# Antibody changes against a DUF4180 domain

The target is a DUF4180 domain-containing protein from Paracoccaceae.

Target sequence: MKSTVYLVVEPIQIIASDLAMNVQEYDPSAKVLIALTLKEGSEILESHAAVRLAFVHADPSAFAGSILARALSNRGAQVIFTGDAAERKDSGIFVLQRPFSAQTTAAALQRAEMSERA

Starting antibody Fv, numbered sequentially along each chain: VH: QVQLQESGPGLVKPSETLSLTCTVSGYSIGPVQNWGWIRQPPGKGLEWIGSIFGSGSANYNPSLKTRVTISVDTSKNQFSLKLSSVTAADTAVYYCARIVGLDDEETGEFFFTVDIWGQGTMVTVSS VL: QSALTQPPSASGSPGQSVTISCTGTSSDIRSLDFVSWYQQHPGKAPKLMIYEASRRPSGVPDRFSGSKSGNTASLTVSGLQAEDEADYYCSSTTSSDNIVFGGGTKLTVL

Predicted structure:
């Protein structure tokens, strides 16, 4: 089985690591890439052709104009925002609010998955 | 794509134990994933039997709790149902299922939804 | 005896709208904000149509919609088509984290 690749963009390393562990409890085969900034995230993706989903600590309007947003869009990756963005699932915007747990992280991933079934 | 397939005997004698296995493919069972069994007697409605997290924590329908055991084997990517002391009332189509827990962000409470169903297997209890 | 009560049947003609109700009859039901709806054709497994009262999984046509008001959740099927003829079940979570289903509604397309 190929590992599913996830990206976590989170400026606080301990929070990023905790979120990555929650993703691995949801998907034990997951490979989780960690970036502290949007720029670092886009640089990491230069060596990764596939990303299933990214958690992004950013305001959605600021993210929309970034190089990372285009890179994720080109890969068909979903985005879950971990900032204070309103959740708008019908518009393709998903949120995971702090504090993160294994269970709430799993719920966010499952909501994103359910919206992609066709 | 996640797929679920039930397997086990289609005929069980009264007073014996009904035993079914669900094989999960396209996805690895993890500790926070929730997996369940639901049954439907012919011409009747759906009844939740119980569920188990990949970690081994189980929850059962109180009406069946004394007769039911659900287990998970992560090394085989399977979970199973045992229902003891069966009678004709246990004749039904049995579905295995993936159950998702969705949180209410305002209250922190979790609510459970069946998002993926197996195809179902008919089990008849008859002498 | 179900904690969720549905009418046993509903019907409509092609192109019409039909609404199926699901009423919580017990204090054991925590909230209808997270009601799910399932469609089941004869001989087939159920399929999730609505979750969280009003959300559609990808691939479910937007003519299926869900809502709730007070102690009643509703599934509305607009623009009825022949393939919508099926059994429909609501489901929710009890205070003990058990899943309960409504008794089901047979929808007939006339």
């Amino acid at each position: 089985m190929k590992s599913t690749v996830y990206l976590v963009v989170e400026p606080i390393q301990i929070i990023a690591s905790d979120l990555a562990m929650n993703v691995q409890e949801y998907d034990p085969s997951a490979k989780v890439l960690i970036a502290l900034t949007l720029k670092e995230g886009s640089e990491i993706l230069e060596s990764h052709a596939a990303v299933r989903l990214a958690f992004v600590h950013a305001d959605p309007s600021a993210f929309a104009g970034s190089i990372l947003a285009r890179a994720l869009s080109n890969r068909g990756a979903q985005v879950i925002f971990t900032g204070d963005a309103a959740e708008r699932k019908d518009s393709g915007i998903f949120v995971l609010q702090r504090p993160f747990s294994a269970q709430t992280t799993a719920a966010a991933l499952q909501r994103a998955e359910m919206s992609e079934r066709a | 794509q996640v797929q679920l397939q039930e397997s086990g005997p289609g005929l069980v004698k009264p007073s014996e134990t009904l035993s079914l296995t669900c094989t999960v493919s396209g996805y690895s069972i993890g500790p926070v994933q929730n997996w369940g069994w639901i049954r439907q007697p012919p011409g009747k409605g759906l009844e939740w039997i119980g569920s188990i997290f990949g970690s081994g924590s189980a929850n059962y329908n109180p009406s069946l709790k004394t007769r039911v055991t659900i287990s998970v084997d992560t090394s085989k990517n399977q979970f199973s149902l045992k229902l003891s002391s069966v009678t004709a009332a246990d004749t039904a189509v049995y579905y295995c299922a993936r159950i998702v827990g969705l949180d209410d962000e305002e209250t922190g409470e979790f609510f459970f939804t069946v998002d993926i169903w197996g195809q179902g297997t008919m089990v008849t209890v008859s002498s | 005896q179900s904690a969720l009560t549905q009418p046993p049947s509903a019907s409509g003609s092609p192109g019409q709208s039909v609404t199926i109700s699901c009423t919580g009859t017990s204090s054991d039901i925590r909230s209808l904000d997270f009601v799910s709806w399932y469609q089941q054709h004869p001989g087939k497994a159920p399929k999730l149509m609505i979750y969280e009262a009003s959300r559609r999984p990808s691939g479910v046509p937007d003519r299926f919609s869900g809502s709730k008001s007070g102690n009643t959740a509703s599934l509305t099927v607009s623009g009825l088509q022949a393939e919508d003829e099926a059994d429909y079940y609501c489901s929710s979570t009890t205070s003990s984290d058990n899943i309960v289903f409504g008794g089901g509604t047979k929808l007939t397309v006339l």

All structures and outcomes here are computed predictions, untested by experiment.

## The heavy-chain loops

What does heavy Gln33→His do in CDR-H1?

Predicted affinity is about the same, so the starting antibody remains the working design. Both side chains hydrogen-bond to the backbone of target Tyr26. Histidine also rests against that tyrosine, but heavy Tyr27 stops doing so, which may cancel any benefit.

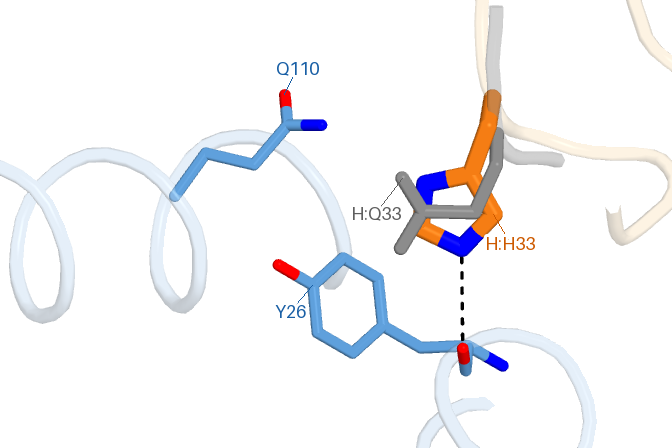
Heavy Gln33→His near target Tyr26 and Gln110, with the old side chain gray, the new one orange and target residues blue. Dashes in these pictures mark polar contacts in a single prediction; the text goes by what most predictions agree on, which may be fewer bonds.

How does heavy Gly101→Phe, in CDR-H3, compare?

This candidate is predicted to bind better and becomes the working design. Glycine only grazes target Ala107 and Gln110. Phenylalanine lies against Gln103, Ala106 and Gln110 on the target helix, and its backbone hydrogen-bonds to Gln110. The ring probably covers surface that glycine leaves bare. Heavy Tyr27 and Val32 lose their packing with target Tyr26, while Val32 gains a backbone hydrogen bond with target Glu25.

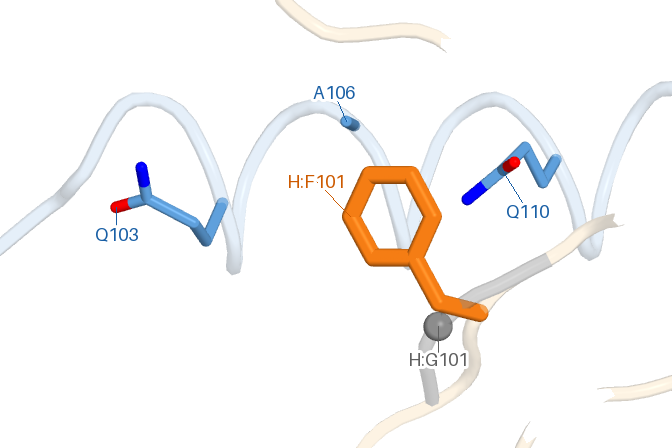
Heavy Gly101→Phe with target Gln103, Ala106 and Gln110.

What follows from heavy Phe101→Asn?

Predicted affinity is lower, and phenylalanine stays. Asparagine keeps the backbone hydrogen bond to target Gln110 but gives up the packing along the helix, and the bond between heavy Val32 and target Glu25 disappears. Some packing returns elsewhere, yet a small polar side chain seems a poor substitute for the ring.

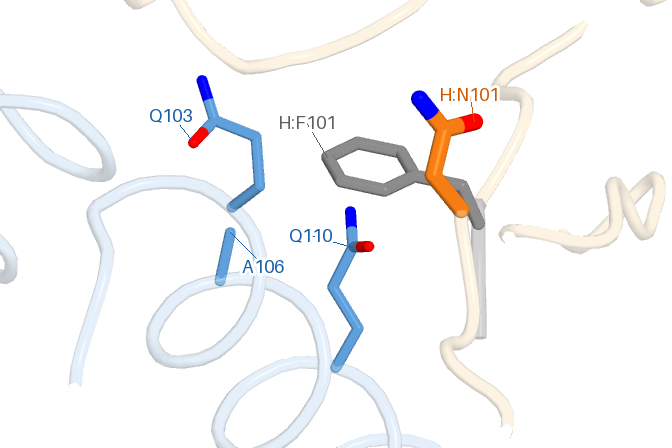
Heavy Phe101→Asn with target Gln103, Ala106 and Gln110.

## Light CDR-L2 and positions across the heavy chain

How do light Arg56→Phe and Pro57→Asn fare together in CDR-L2?

The candidate is about level by the score and is set aside. Arginine forms a salt bridge with target Glu116 and proline brushes Met114, whereas neither replacement makes lasting contact. Light Ser58 also trades its backbone hydrogen bond with target Met114 for contact with Ala118. The salt bridge appears dispensable, at least in this combination.

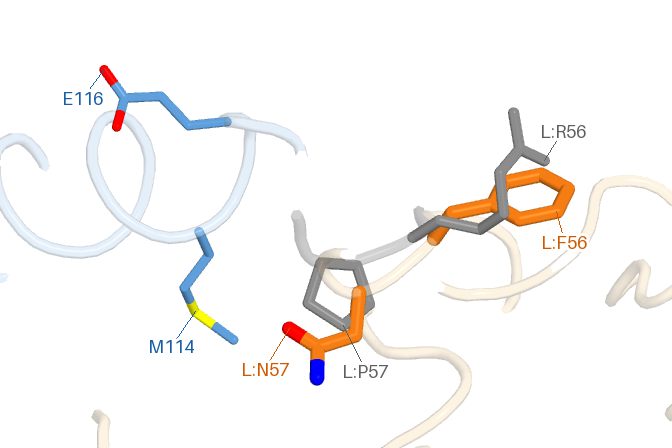
Light Arg56→Phe and Pro57→Asn with target Met114 and Glu116.

What comes of pairing heavy Val100→Ala with light Ser58→Gly?

The pair gives a predicted gain, and both changes enter the working design. In CDR-H3, valine touches target Gln110 and Met114, while alanine touches only Met114. Light position 58 keeps its backbone hydrogen bond with Met114. Light Gly59 gains a backbone bond with target Arg117, heavy Asp115 forms a salt bridge with that arginine, and heavy Leu102 settles against target Ala107. Smaller side chains may let the loops sit closer, though neither change can be credited alone.

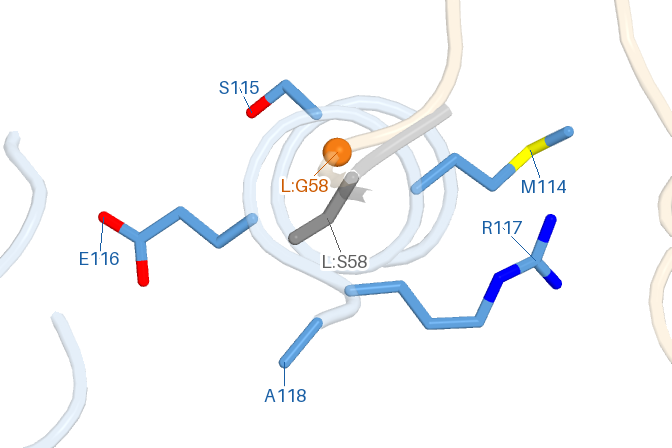
Light Ser58→Gly with target Met114, Ser115, Glu116, Arg117 and Ala118.

Does heavy Tyr27→Leu, in CDR-H1, make a difference?

Predicted binding is essentially unchanged, so tyrosine is retained. It skims target Tyr26, Asp27 and Glu113, and leucine similarly skims Met1 and Asp27. Heavy Arg98 picks up a hydrogen bond to target Tyr26, but the swap seems to exchange one loose fit for another.

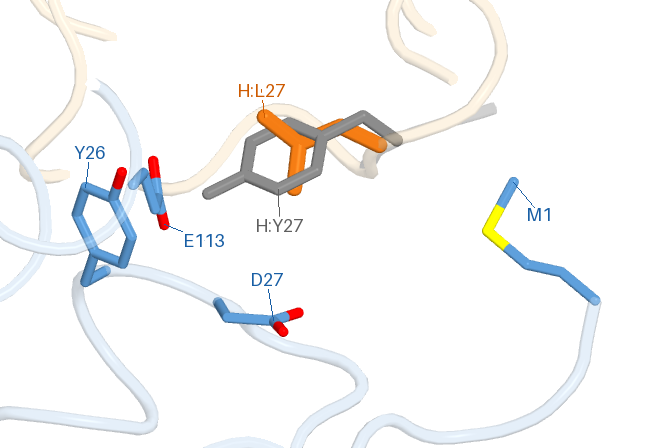
Heavy Tyr27→Leu with target Met1, Tyr26, Asp27 and Glu113.

What is the effect of light Arg55→Lys in CDR-L2?

There is no clear predicted gain or loss, and the change is dropped. Arginine has no stable target contact. Lysine keeps the positive charge and comes near target Arg111, an unfavorable pairing in principle that has little apparent cost here.

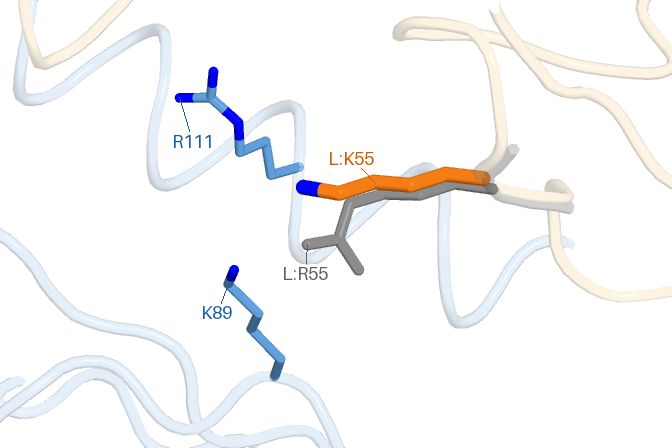
Light Arg55→Lys with target Lys89 and Arg111.

Where do heavy Phe101→Ile and light Gly58→Leu leave the design?

The candidate is inferior by the score, so neither change is kept. Isoleucine holds the backbone hydrogen bond to target Gln110 but loses the ring's packing. Leucine preserves the backbone bond with target Met114 and adds contact with Glu116. Heavy Ser28 and Val32 lose contacts, including Val32's bond with target Glu25, while heavy Glu105 gains a salt bridge with target Arg88. The pattern resembles asparagine at heavy 101, but the two changes cannot be separated.

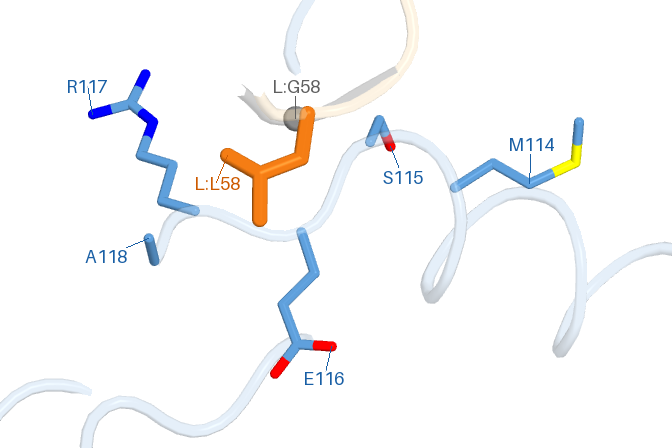
Light Gly58→Leu with target Met114, Ser115, Glu116, Arg117 and Ala118.

## CDR-H3, CDR-H1 and their target contacts

What happens with heavy Asp103→Tyr in CDR-H3?

The result is a predicted loss, and aspartate remains. It engages target Arg111 through a salt bridge and a backbone hydrogen bond. Tyrosine keeps only the backbone bond and leans on target Thr104, while heavy Leu102 leaves target Ala107. The new packing apparently cannot replace the charge pair.

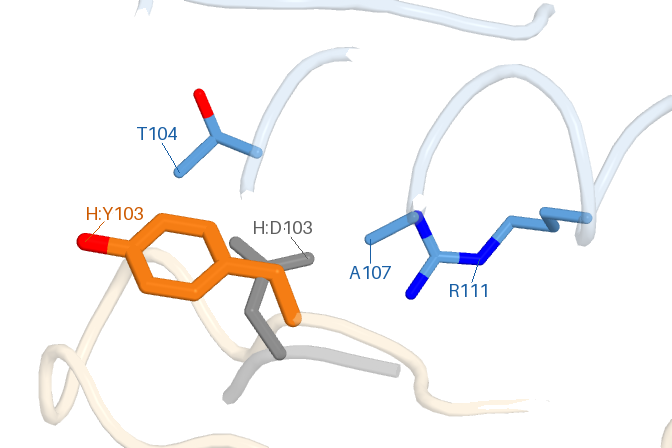
Heavy Asp103→Tyr with target Thr104, Ala107 and Arg111.

How does the antibody respond to heavy Tyr27→Trp?

Predicted affinity is higher, and tryptophan joins the working design. Where tyrosine makes only glancing contact, tryptophan packs against target Tyr26 and Asp27 and hydrogen-bonds to Asp27. Its larger ring, which carries a hydrogen-bond donor, plausibly spans a gap that tyrosine and leucine leave open. Heavy Phe101 loses contact with target Gln103 along the way.

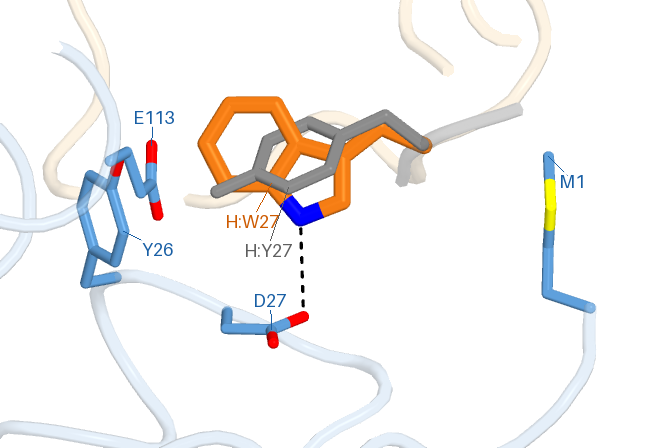
Heavy Tyr27→Trp with target Met1, Tyr26, Asp27 and Glu113.

What does adding a hydroxyl through heavy Phe101→Tyr do?

The candidate is predicted to bind worse, so phenylalanine is kept. Tyrosine preserves the contacts with target Ala106 and Gln110 and adds Gln103, so local packing does not explain the outcome. In CDR-H1, however, heavy Trp27 loses its hydrogen bond to target Asp27, and heavy Val32 shifts toward target Tyr26, losing Ala102 and its backbone bond with Glu25. The hydroxyl may disturb how that neighboring loop sits.

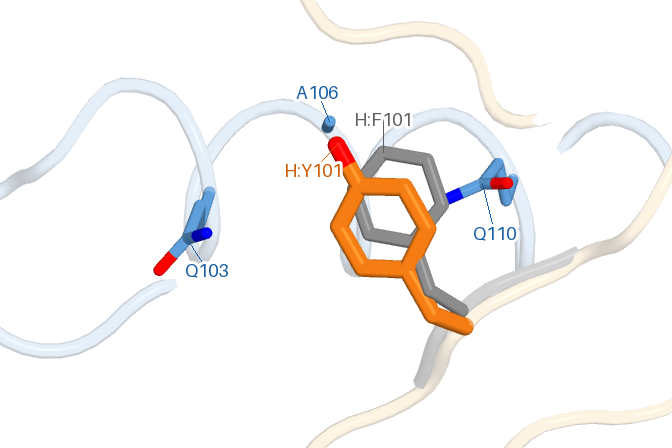
Heavy Phe101→Tyr with target Gln103, Ala106 and Gln110.

How does heavy Gly26→Met, in CDR-H1, turn out?

Predicted affinity holds roughly steady, and glycine stays. It barely reaches target Met1, and methionine finds no consistent partner, so the added bulk probably goes unused. Target Arg117 gains contact with heavy Gln1 but loses a backbone hydrogen bond with light Gly58.

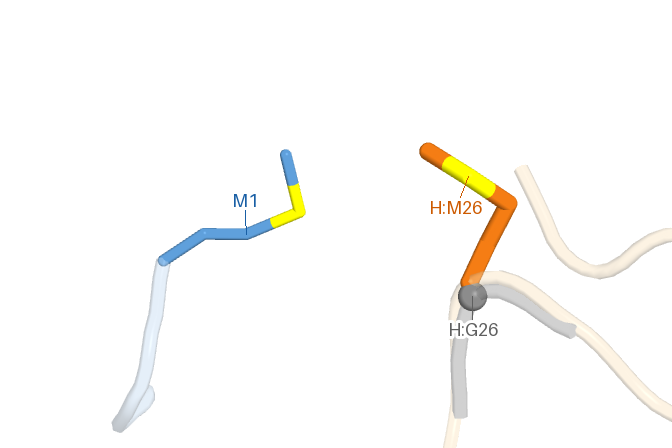
Heavy Gly26→Met with target Met1.

What about heavy Asp103→Gln?

This candidate is inferior by the score and is not carried forward. Glutamine retains the backbone hydrogen bond to target Arg111 but has no charge for the salt bridge. Heavy Leu102 moves from target Ala107 toward Gln110 and Met114, and light Gly58 loses a backbone bond with target Ser115. Together with the tyrosine result, this suggests that the negative charge matters.

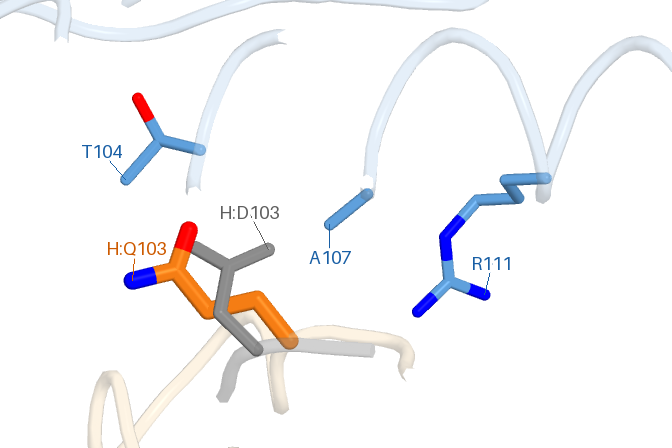
Heavy Asp103→Gln with target Thr104, Ala107 and Arg111.

What results from heavy Pro31→Leu in CDR-H1 together with light Glu52→Tyr in CDR-L2?

Predicted affinity is far lower, and both changes are discarded. Proline's packing against target Glu25 gives way to a backbone hydrogen bond from leucine. Glutamate's salt bridge with target Arg111 is lost, and tyrosine only brushes target Lys89. Heavy Val32 loses its bond with target Glu25, and heavy Trp27 its bond to target Asp27. The missing charge pair, a looser loop without proline, or both could be responsible.

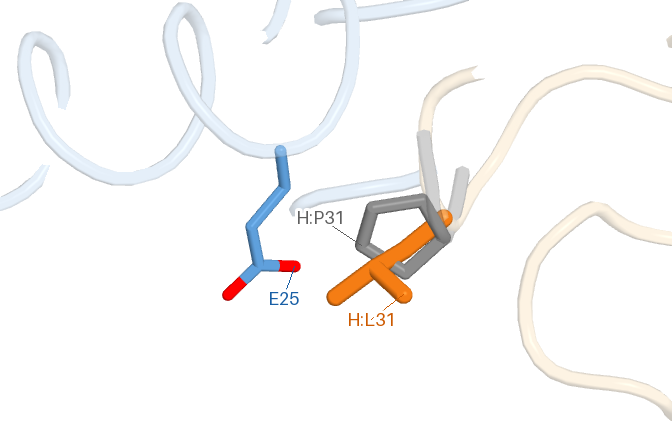
Heavy Pro31→Leu with target Glu25.

## The whole interface

The best design carries heavy Tyr27→Trp, Val100→Ala and Gly101→Phe, plus light Ser58→Gly. It is predicted to bind far better than the starting antibody, with a confidently modelled interface.

Final sequence: VH: QVQLQESGPGLVKPSETLSLTCTVSGWSIGPVQNWGWIRQPPGKGLEWIGSIFGSGSANYNPSLKTRVTISVDTSKNQFSLKLSSVTAADTAVYYCARIAFLDDEETGEFFFTVDIWGQGTMVTVSS VL: QSALTQPPSASGSPGQSVTISCTGTSSDIRSLDFVSWYQQHPGKAPKLMIYEASRRPGGVPDRFSGSKSGNTASLTVSGLQAEDEADYYCSSTTSSDNIVFGGGTKLTVL

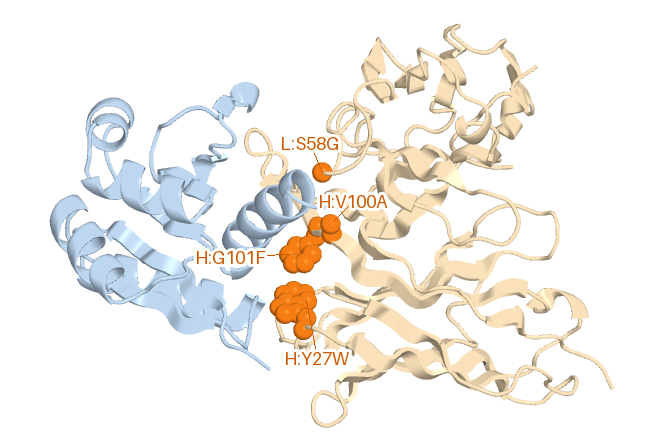
The final complex, with the target pale blue, the antibody pale orange and side chains that differ from the start as orange spheres.

Along the target helix bearing Ala106 and Gln110, the predictions favor phenylalanine at heavy 101 over glycine, asparagine or tyrosine, with heavy Leu102 and Phe110 adding nonpolar cover. They favor acidic partners for target Arg111, at heavy 103 and, less certainly, light 52. Heavy Arg98 and Asp115 pair with target Glu113 and Arg117, though neither was varied.

Near target Met114 and the tail beyond it, the favored combination is small: alanine at heavy 100 and glycine at light 58, with the light-chain backbone supplying hydrogen bonds. At target Tyr26 and Asp27, the preference is for tryptophan at heavy 27, which both packs and donates a hydrogen bond.

The predictions argue against neutralizing heavy 103, replacing heavy Pro31 and light Glu52 together, or unseating heavy Val32 from target Glu25, a shift seen in several candidates with predicted losses. The changes tried at heavy 26 and 33 and light 55 to 57 offer no predicted advantage.